Engineer: How does a small helical binder grip a surface where long, charged side chains surround exposed hydrophobic patches? The target is a biliverdin-producing heme oxygenase from Lichenihabitantaceae, and the binder has 90 residues.

Target: MTSGLSSSSSAGRDQAESENAIQDTPHAALRRDTRAWHDRVEAGFAPFDLQQIDGLTGFLRRQAMAVLPLEHELDRMGICDLVPDWPQRRRGDALLADLEQLGSARPAPTAAIVLPSRLHALGALYVLEGSRLGGRVLARRVASSPDPRVRTAVRFLTHRLDKGWSTFLATLDAVPPTSAKLACLRDGATKAFSLFDTAPDEIAPRSGLVHFDNA

Starting binder: SNEEIFEDILEDFEENARDLVDQLRKALEKAKDLSEEEREELKKNYKSLIRSLYNQSIDLLKKYIGGSSSDYRRLLRFAYERLVEEIDEL

Co-folded model of the target and the binder:
């Protein structure tokens, strides 16, 4: 295991580019091991124009196809035993309220997900909590829309828990970084990413239908 | 504007980073029995978390500002380096 990342006094750019160091904390390892999934999912969301009602609606419906089944499974499997503030982290209601405001049909449940252990669930939650990053930027873009129906549909994007990300990261990094535990975290995160994964050219041809697809 | 995007990203970074520094300070104050080696290991772990927040914020700057982000990344780096110095002094 190399730890050369700590040697730079100008830590910014160089440390950003060397974040791939082997055998890091659980968060660093998970971020490294799922980077390709993150980039793929991000590319799938890039075509949505969030200042237009159809673009924001499509974006939120795509989010719902992953957020709703993930939150359902996290509730069912009892993640709150490990993450006590889990109930306050749910965004499903905020998401549905935004869609209702935009005149969208309620999303139907699509894929089911099963998280067989607390560590798989923690890895999946990493994906949900990480999906908040940049939300303040996106919310500002939505709020600047020329369409008044769009400007205030920001409940999902502005949903936040005070100290939520930092508290979650500390919980994640309390996991002993054994190979078996890191694999469970990665497997849970991969399952969660796969629910978000839809290439733009694989979106259903009809309005209101959303396919979850592995590309 | 790019400045507004930077301010949003910086604010998120600083809010989360401050919370982590405060958690570390409390942990060091409460755990009077830690050896110097254990104290340095805890500081190292929290610096790793701060570095991860910083790297995520750099990624967001590149994503939303693009090629114009270099001055903003430098400002973010200054903010990051101050937090690391603060941890080193705990």
């Amino acid at each position: 295991m190399t730890s050369g990342l700590s040697s730079s006094s100008s830590a910014g750019r160089d440390q950003a580019e060397s974040e791939n160091a082997i055998q890091d904390t659980p968060h660093a390892a998970l971020r490294r091991d799922t980077r390709a999934w993150h980039d793929r999912v991000e590319a799938g969301f890039a075509p949505f124009d969030l200042q237009q009602i159809d673009g924001l609606t499509g974006f939120l419906r795509r989010q719902a196809m992953a957020v709703l089944p993930l939150e359902h499974e996290l509730d069912r499997m009892g993640i709150c035993d490990l993450v006590p503030d889990w109930p306050q982290r749910r965004r499903g209601d905020a998401l549905l309220a935004d869609l209702e405001q935009l005149g969208s049909a309620r999303p139907a449940p699509t894929a089911a997900i099963v998280l067989p252990s607390r560590l798989h669930a923690l890895g999946a939650l990493y994906v949900l909590e990480g999906s908040r990053l940049g939300g303040r930027v996106l919310a500002r873009r939505v709020a600047s829309s020329p369409d008044p129906r769009v400007r205030t549909a920001v409940r999902f994007l502005t949903h936040r828990l005070d100290k939520g990300w930092s508290t979650f990261l500390a919980t994640l990094d309390a996991v002993p970084p054994t190979s078996a535990k890191l694999a469970c975290l990665r497997d849970g995160a991969t399952k969660a990413f796969s629910l978000f994964d839809t290439a733009p050219d694989e979106i259903a041809p009809r309005s209101g239908l959303v396919h979850f697809d592995n590309a | 504007s790019n400045e507004e995007i930077f301010e949003d990203i910086l604010e998120d970074f600083e809010e989360n980073a401050r919370d982590l520094v405060d958690q570390l300070r409390k942990a060091l104050e409460k755990a009077k029995d830690l050896s110097e080696e254990e104290r340095e290991e805890l500081k190292k772990n929290y610096k790793s978390l701060i570095r991860s927040l910083y790297n995520q914020s750099i990624d967001l700057l590149k994503k939303y500002i693009g090629g114009s982000s270099s001055d903003y990344r430098r400002l973010l780096r200054f903010a990051y380096e101050r937090l690391v110095e603060e941890i080193d002094e705990l």

Analyst: It has to pair charges and cover nonpolar surface in the same pose. All structures and binding changes here are computed predictions, not measurements.

Engineer: On binder helix 2, Leu53 rests on target Leu169, Asp59 pairs with target Arg31, and Leu60 covers target Leu133 and Gly134. What happens to affinity with L53E/D59A/L60K?

Analyst: Predicted affinity falls sharply, and no reliable pose emerges. Charging two hydrophobic contacts while removing a salt bridge is plausibly too much, though the swaps cannot be judged separately.

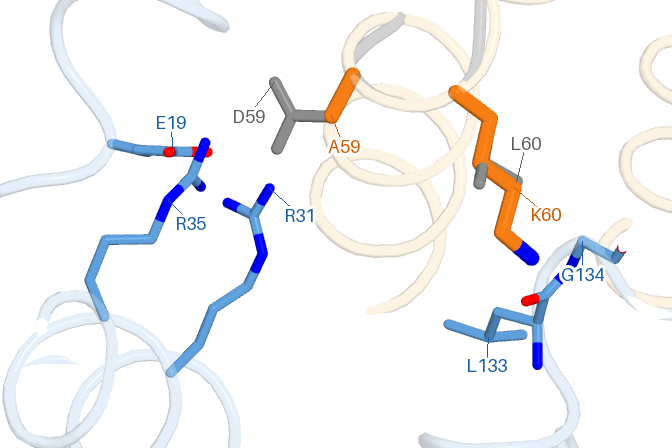
L60K and D59A laid onto the earlier pose near target Arg31, Leu133 and Gly134, with old side chains gray, new ones orange and target residues blue. In every panel, a dashed line is a polar contact in that particular model; the description keeps to bonds found in a majority of the models.

Engineer: Binder Asn55, on helix 2, only grazes target Arg31. Does binding rise after N55E?

Analyst: Yes, predicted binding rises. Glu55 packs against Arg31 and forms a salt bridge, probably helped by its longer reach and negative charge. This mutant becomes the running best.

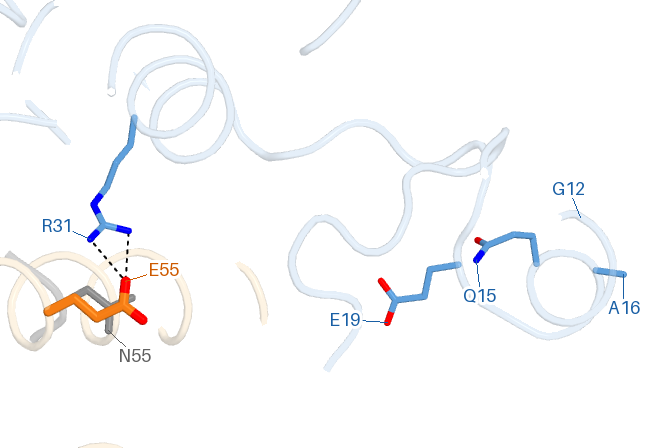
N55E near target Arg31 and Glu19.

Engineer: Binder Glu4, on helix 1, pairs with target Arg140. Binder Ser48 brushes target Thr25 and Ala28, and Leu53 now just skims target Trp165 and Leu169. Does E4I/S48F/L53R make the binder less effective?

Analyst: Yes, much less effective in the prediction. Phe48 meets Ala28 and Arg53 meets Trp165, but Ile4 cannot keep the salt bridge. The pose shifts, parting binder Asp12 from target Arg136 and binder Asn16 from target Ser166. Perhaps the bulkier residues displace the helices.

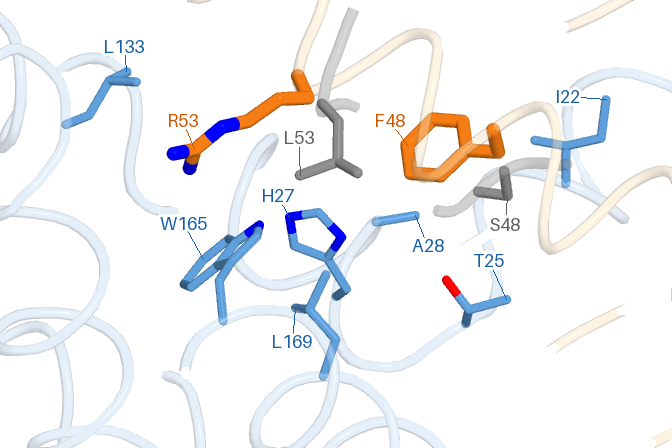
S48F and L53R near target Ala28, Trp165 and Leu169.

Engineer: Predict the consequence of E4S alone, at that salt bridge to target Arg140.

Analyst: Probably no change in engagement. Ser4 still touches Arg140 without the charge pair, so that bridge seems dispensable. The running best keeps Glu4.

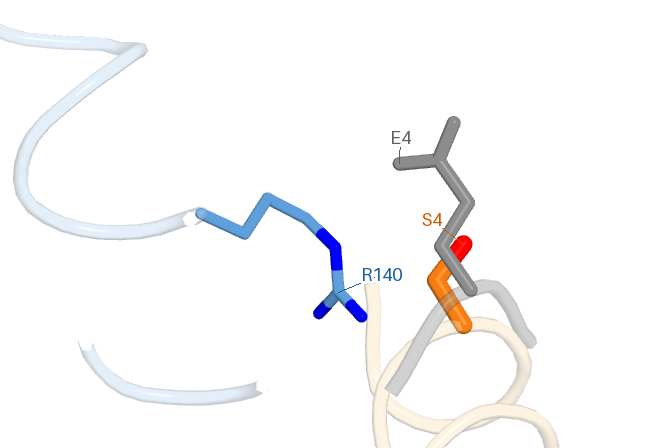
E4S beside target Arg140.

Engineer: Binder Ile5 touches target Val137, Leu49 touches target His27 and Leu169, and Leu60 covers target Leu133 and Gly134. Would I5M/L49M/L60Q be a step backward?

Analyst: Yes, modelled binding worsens. Met5 keeps Val137, while Met49 keeps only Leu169. Gln60 hydrogen-bonds to the Gly134 backbone and touches Val137, but leaves Leu133. The pose moves, and despite new hydrogen bonds elsewhere, binder Glu15 loses target Arg160 and Asn16 loses Ser166. Uncovering Leu133 may contribute, but no swap is isolated.

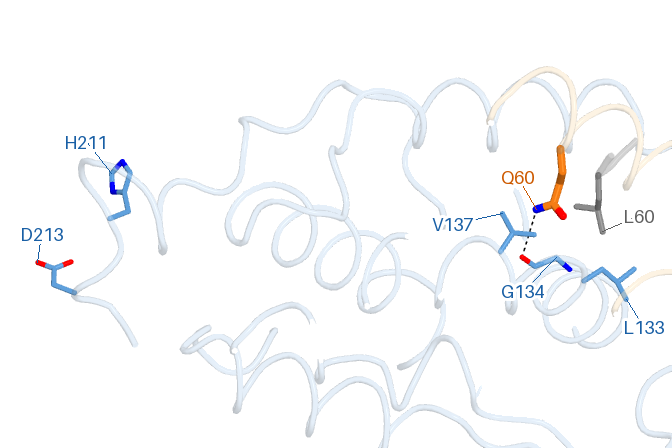
L60Q near target Leu133, Gly134 and Val137.

Engineer: Binder Tyr64, on helix 2, lies against target Val137 and Leu138. How would you classify Y64V?

Analyst: Strongly affinity-reducing, by prediction. Val64 reaches Val137 but not Leu138. A short, branched side chain apparently cannot span the patch as a ring does.

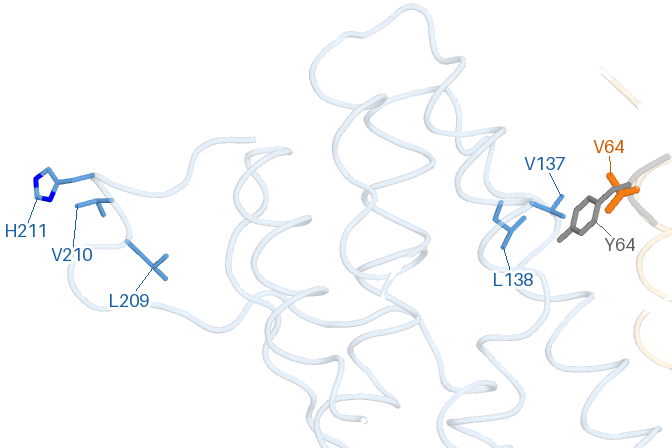
Y64V beside target Val137 and Leu138.

Engineer: Binder Asn16, on helix 1, hydrogen-bonds to target Ser166, including its backbone. What does N16Y do to affinity?

Analyst: Computed affinity drops steeply. Tyr16 trades Ser166 for packing on target Leu133 and Trp165 and a hydrogen bond to Arg160. The pose shifts, and binder Gln56 loses its hydrogen bond to Trp165. The ring is probably too large for the original arrangement.

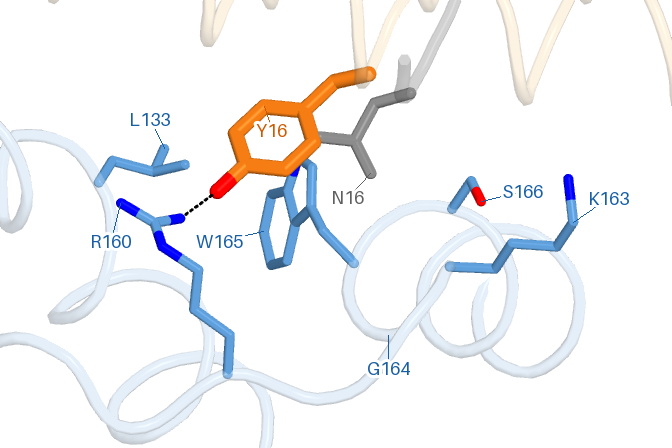
N16Y among target Leu133, Arg160, Trp165 and Ser166.

Engineer: Gln56, on binder helix 2, touches target Leu133 and hydrogen-bonds to Trp165. Does binding rise with Q56E?

Analyst: Yes, it is predicted to rise. Glu56 keeps those contacts, packs on Trp165 and also hydrogen-bonds to target His27. A carboxylate of nearly the same shape can accept hydrogen bonds at both oxygens, which likely suits those rings' NH groups. Q56E joins N55E in the running best.

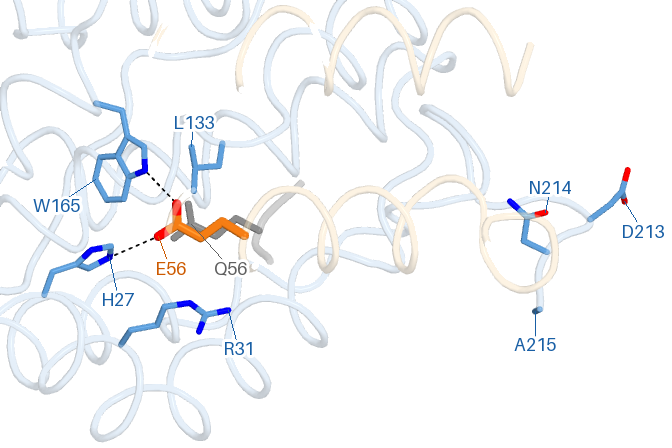
Q56E near target His27, Leu133 and Trp165.

Engineer: Binder Ile5 touches target Val137, Asp8 lies on target Arg136 and pairs with Arg140, and Leu49 touches target Leu169 and Asp173. Does I5V/D8N/L49V leave the binder less effective?

Analyst: Yes, far less, as modelled. Val5 keeps Val137, but Asn8 loses the salt bridge and Val49 loses Asp173. Binder Asn16 also gives up its hydrogen bonds to Ser166. Lost charge and shorter side chains may both matter.

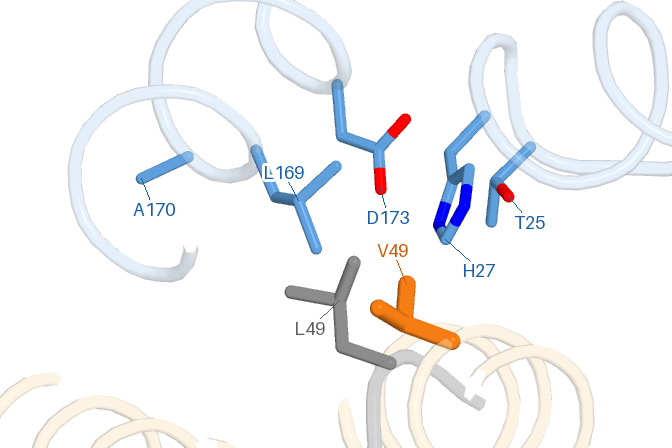
L49V near target Leu169 and Asp173.

Engineer: Tyr54, on binder helix 2, makes no lasting target contact. What do you expect from Y54E?

Analyst: Probably unchanged engagement, so it is not kept. Glu54 finds no partner either. Binder Asn16 moves from Ser166 to Trp165, suggesting that its Ser166 bonds are not essential on their own.

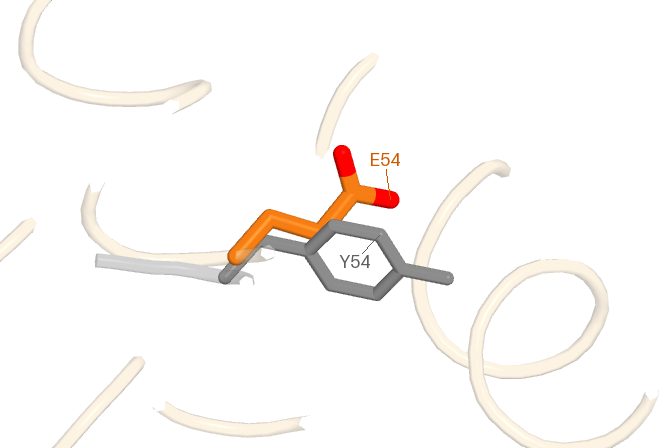
Y54E, with no target residue close enough to draw.

Engineer: Binder Leu49 touches target Leu169 and Asp173, Ser52 hydrogen-bonds to target His27, and Tyr64 covers target Val137 and Leu138. Would L49K/S52L/Y64F set the binder back?

Analyst: No, it is a predicted step forward. Lys49 forms a salt bridge with Asp173, and Leu52 packs on His27 and Ala28. Phe64 holds both neighbors and adds target Gly134, suggesting the hydroxyl is unnecessary. Binder Asp8 also gains a bridge to Arg136, and Glu15 a hydrogen bond to the target Lys163 backbone. The swaps share the credit, and all enter the running best.

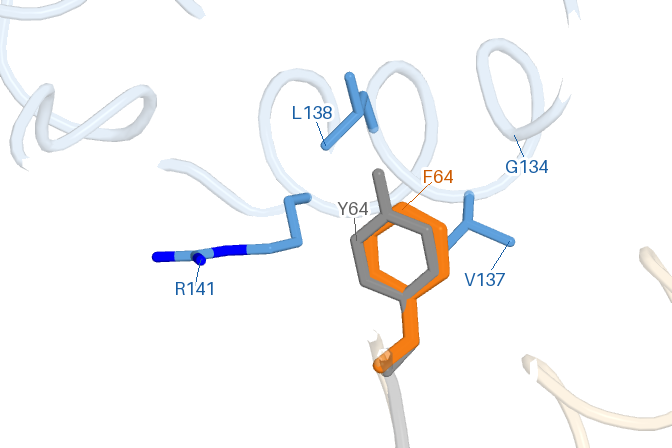
Y64F near target Gly134, Val137 and Leu138.

Engineer: On binder helix 1, Asp19 touches target Lys163 and hydrogen-bonds to Ser166, while Gln23 grazes target Ser166 and Ala170. Ile87, on helix 3, has no stable target contact. How does D19N/Q23R/I87V classify?

Analyst: Neutral in the prediction. Asn19 preserves the contacts, Arg23 only skims target Thr167 and Ala170, and Val87 stays uninvolved. None is carried forward.

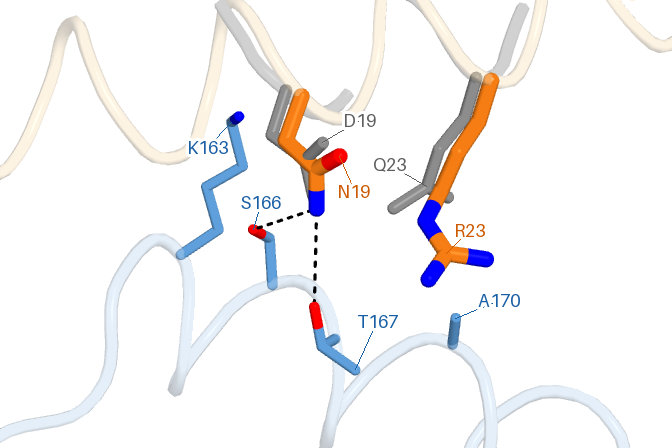
D19N and Q23R near target Lys163, Ser166, Thr167 and Ala170.

Engineer: Leu20, on binder helix 1, rests on target Ser166. What happens to affinity with L20F?

Analyst: Predicted affinity holds steady, so Leu20 stays. Phe20 also reaches target Leu169, and the contacts don't explain why that brings no gain.

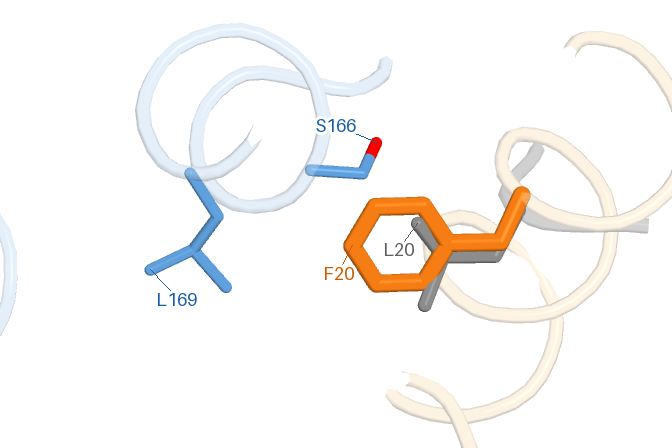
L20F beside target Ser166 and Leu169.

Engineer: Back to binder Asp19, against target Lys163 and Ser166. Does binding rise with D19N alone?

Analyst: No, modelled binding stays flat. The amide keeps the packing and the Ser166 hydrogen bond, so the charge seems optional. The running best is unchanged.

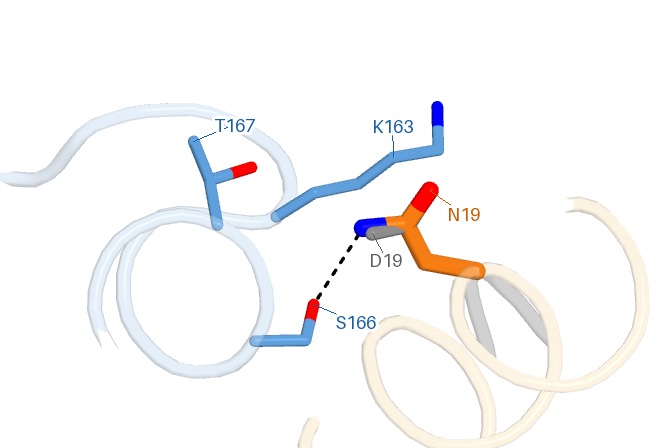
D19N beside target Lys163 and Ser166.

Engineer: Glu41, on binder helix 2, has no persistent target contact. Does E41K make the binder less effective?

Analyst: No, it is predicted to be about equally effective and is not adopted. Lys41 also lacks a partner, which probably explains why reversing the charge matters little.

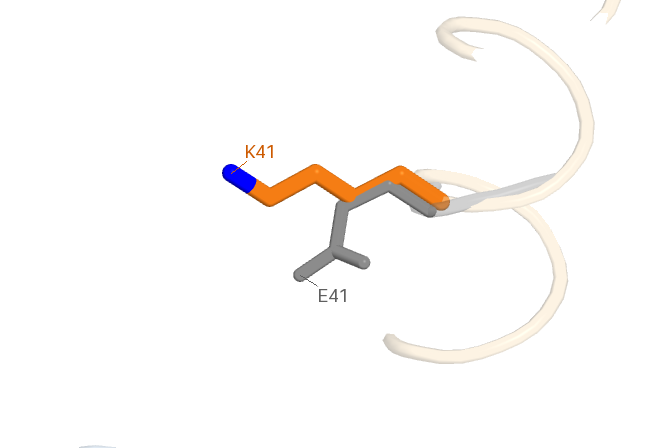
E41K, with no target residue within drawing range.

Engineer: Which design comes out best overall?

Analyst: The one carrying L49K/S52L/N55E/Q56E/Y64F, which has a confident modelled interface and is predicted to bind far better than the start.

Final binder: SNEEIFEDILEDFEENARDLVDQLRKALEKAKDLSEEEREELKKNYKSKIRLLYEESIDLLKKFIGGSSSDYRRLLRFAYERLVEEIDEL

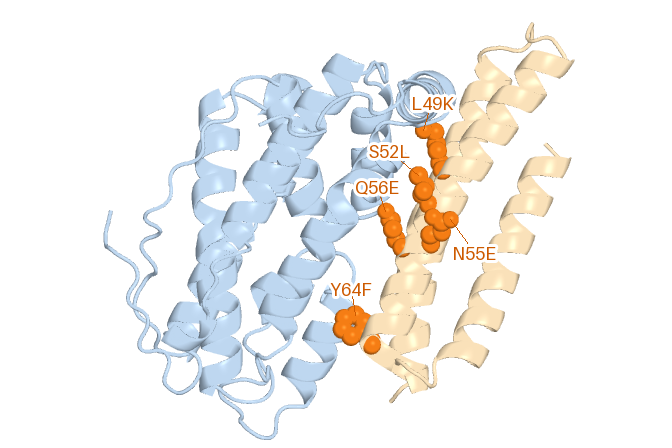
The final complex, with the target pale blue, the binder pale orange and side chains changed from the start as orange spheres.

Engineer: So what does this target want from a binder?

Analyst: The predictions favor acids facing its basic residues. Binder Asp8, Glu11, Asp12 and Glu15 line target Arg136, Arg140 and Arg160, while Glu55 and Asp59 meet Arg31. Binder Glu56 suits target His27 and Trp165, and Lys49 and Lys63 answer target Asp173 and Glu42.

They also favor nonpolar cover: binder Ile5 and Ile9 on Val137, Leu52 on His27 and Ala28, Leu60 on Leu133, and an aromatic ring at 64 spanning Val137 and Leu138. Binder position 16 does best compact and polar, while 4, 19, 20, 41 and 54 tolerate the swaps tried. Avoid shrinking 64 or putting a bulky ring at 16. Be wary, too, of charge at 53 or polar residues at 60, although that evidence comes only from combined swaps.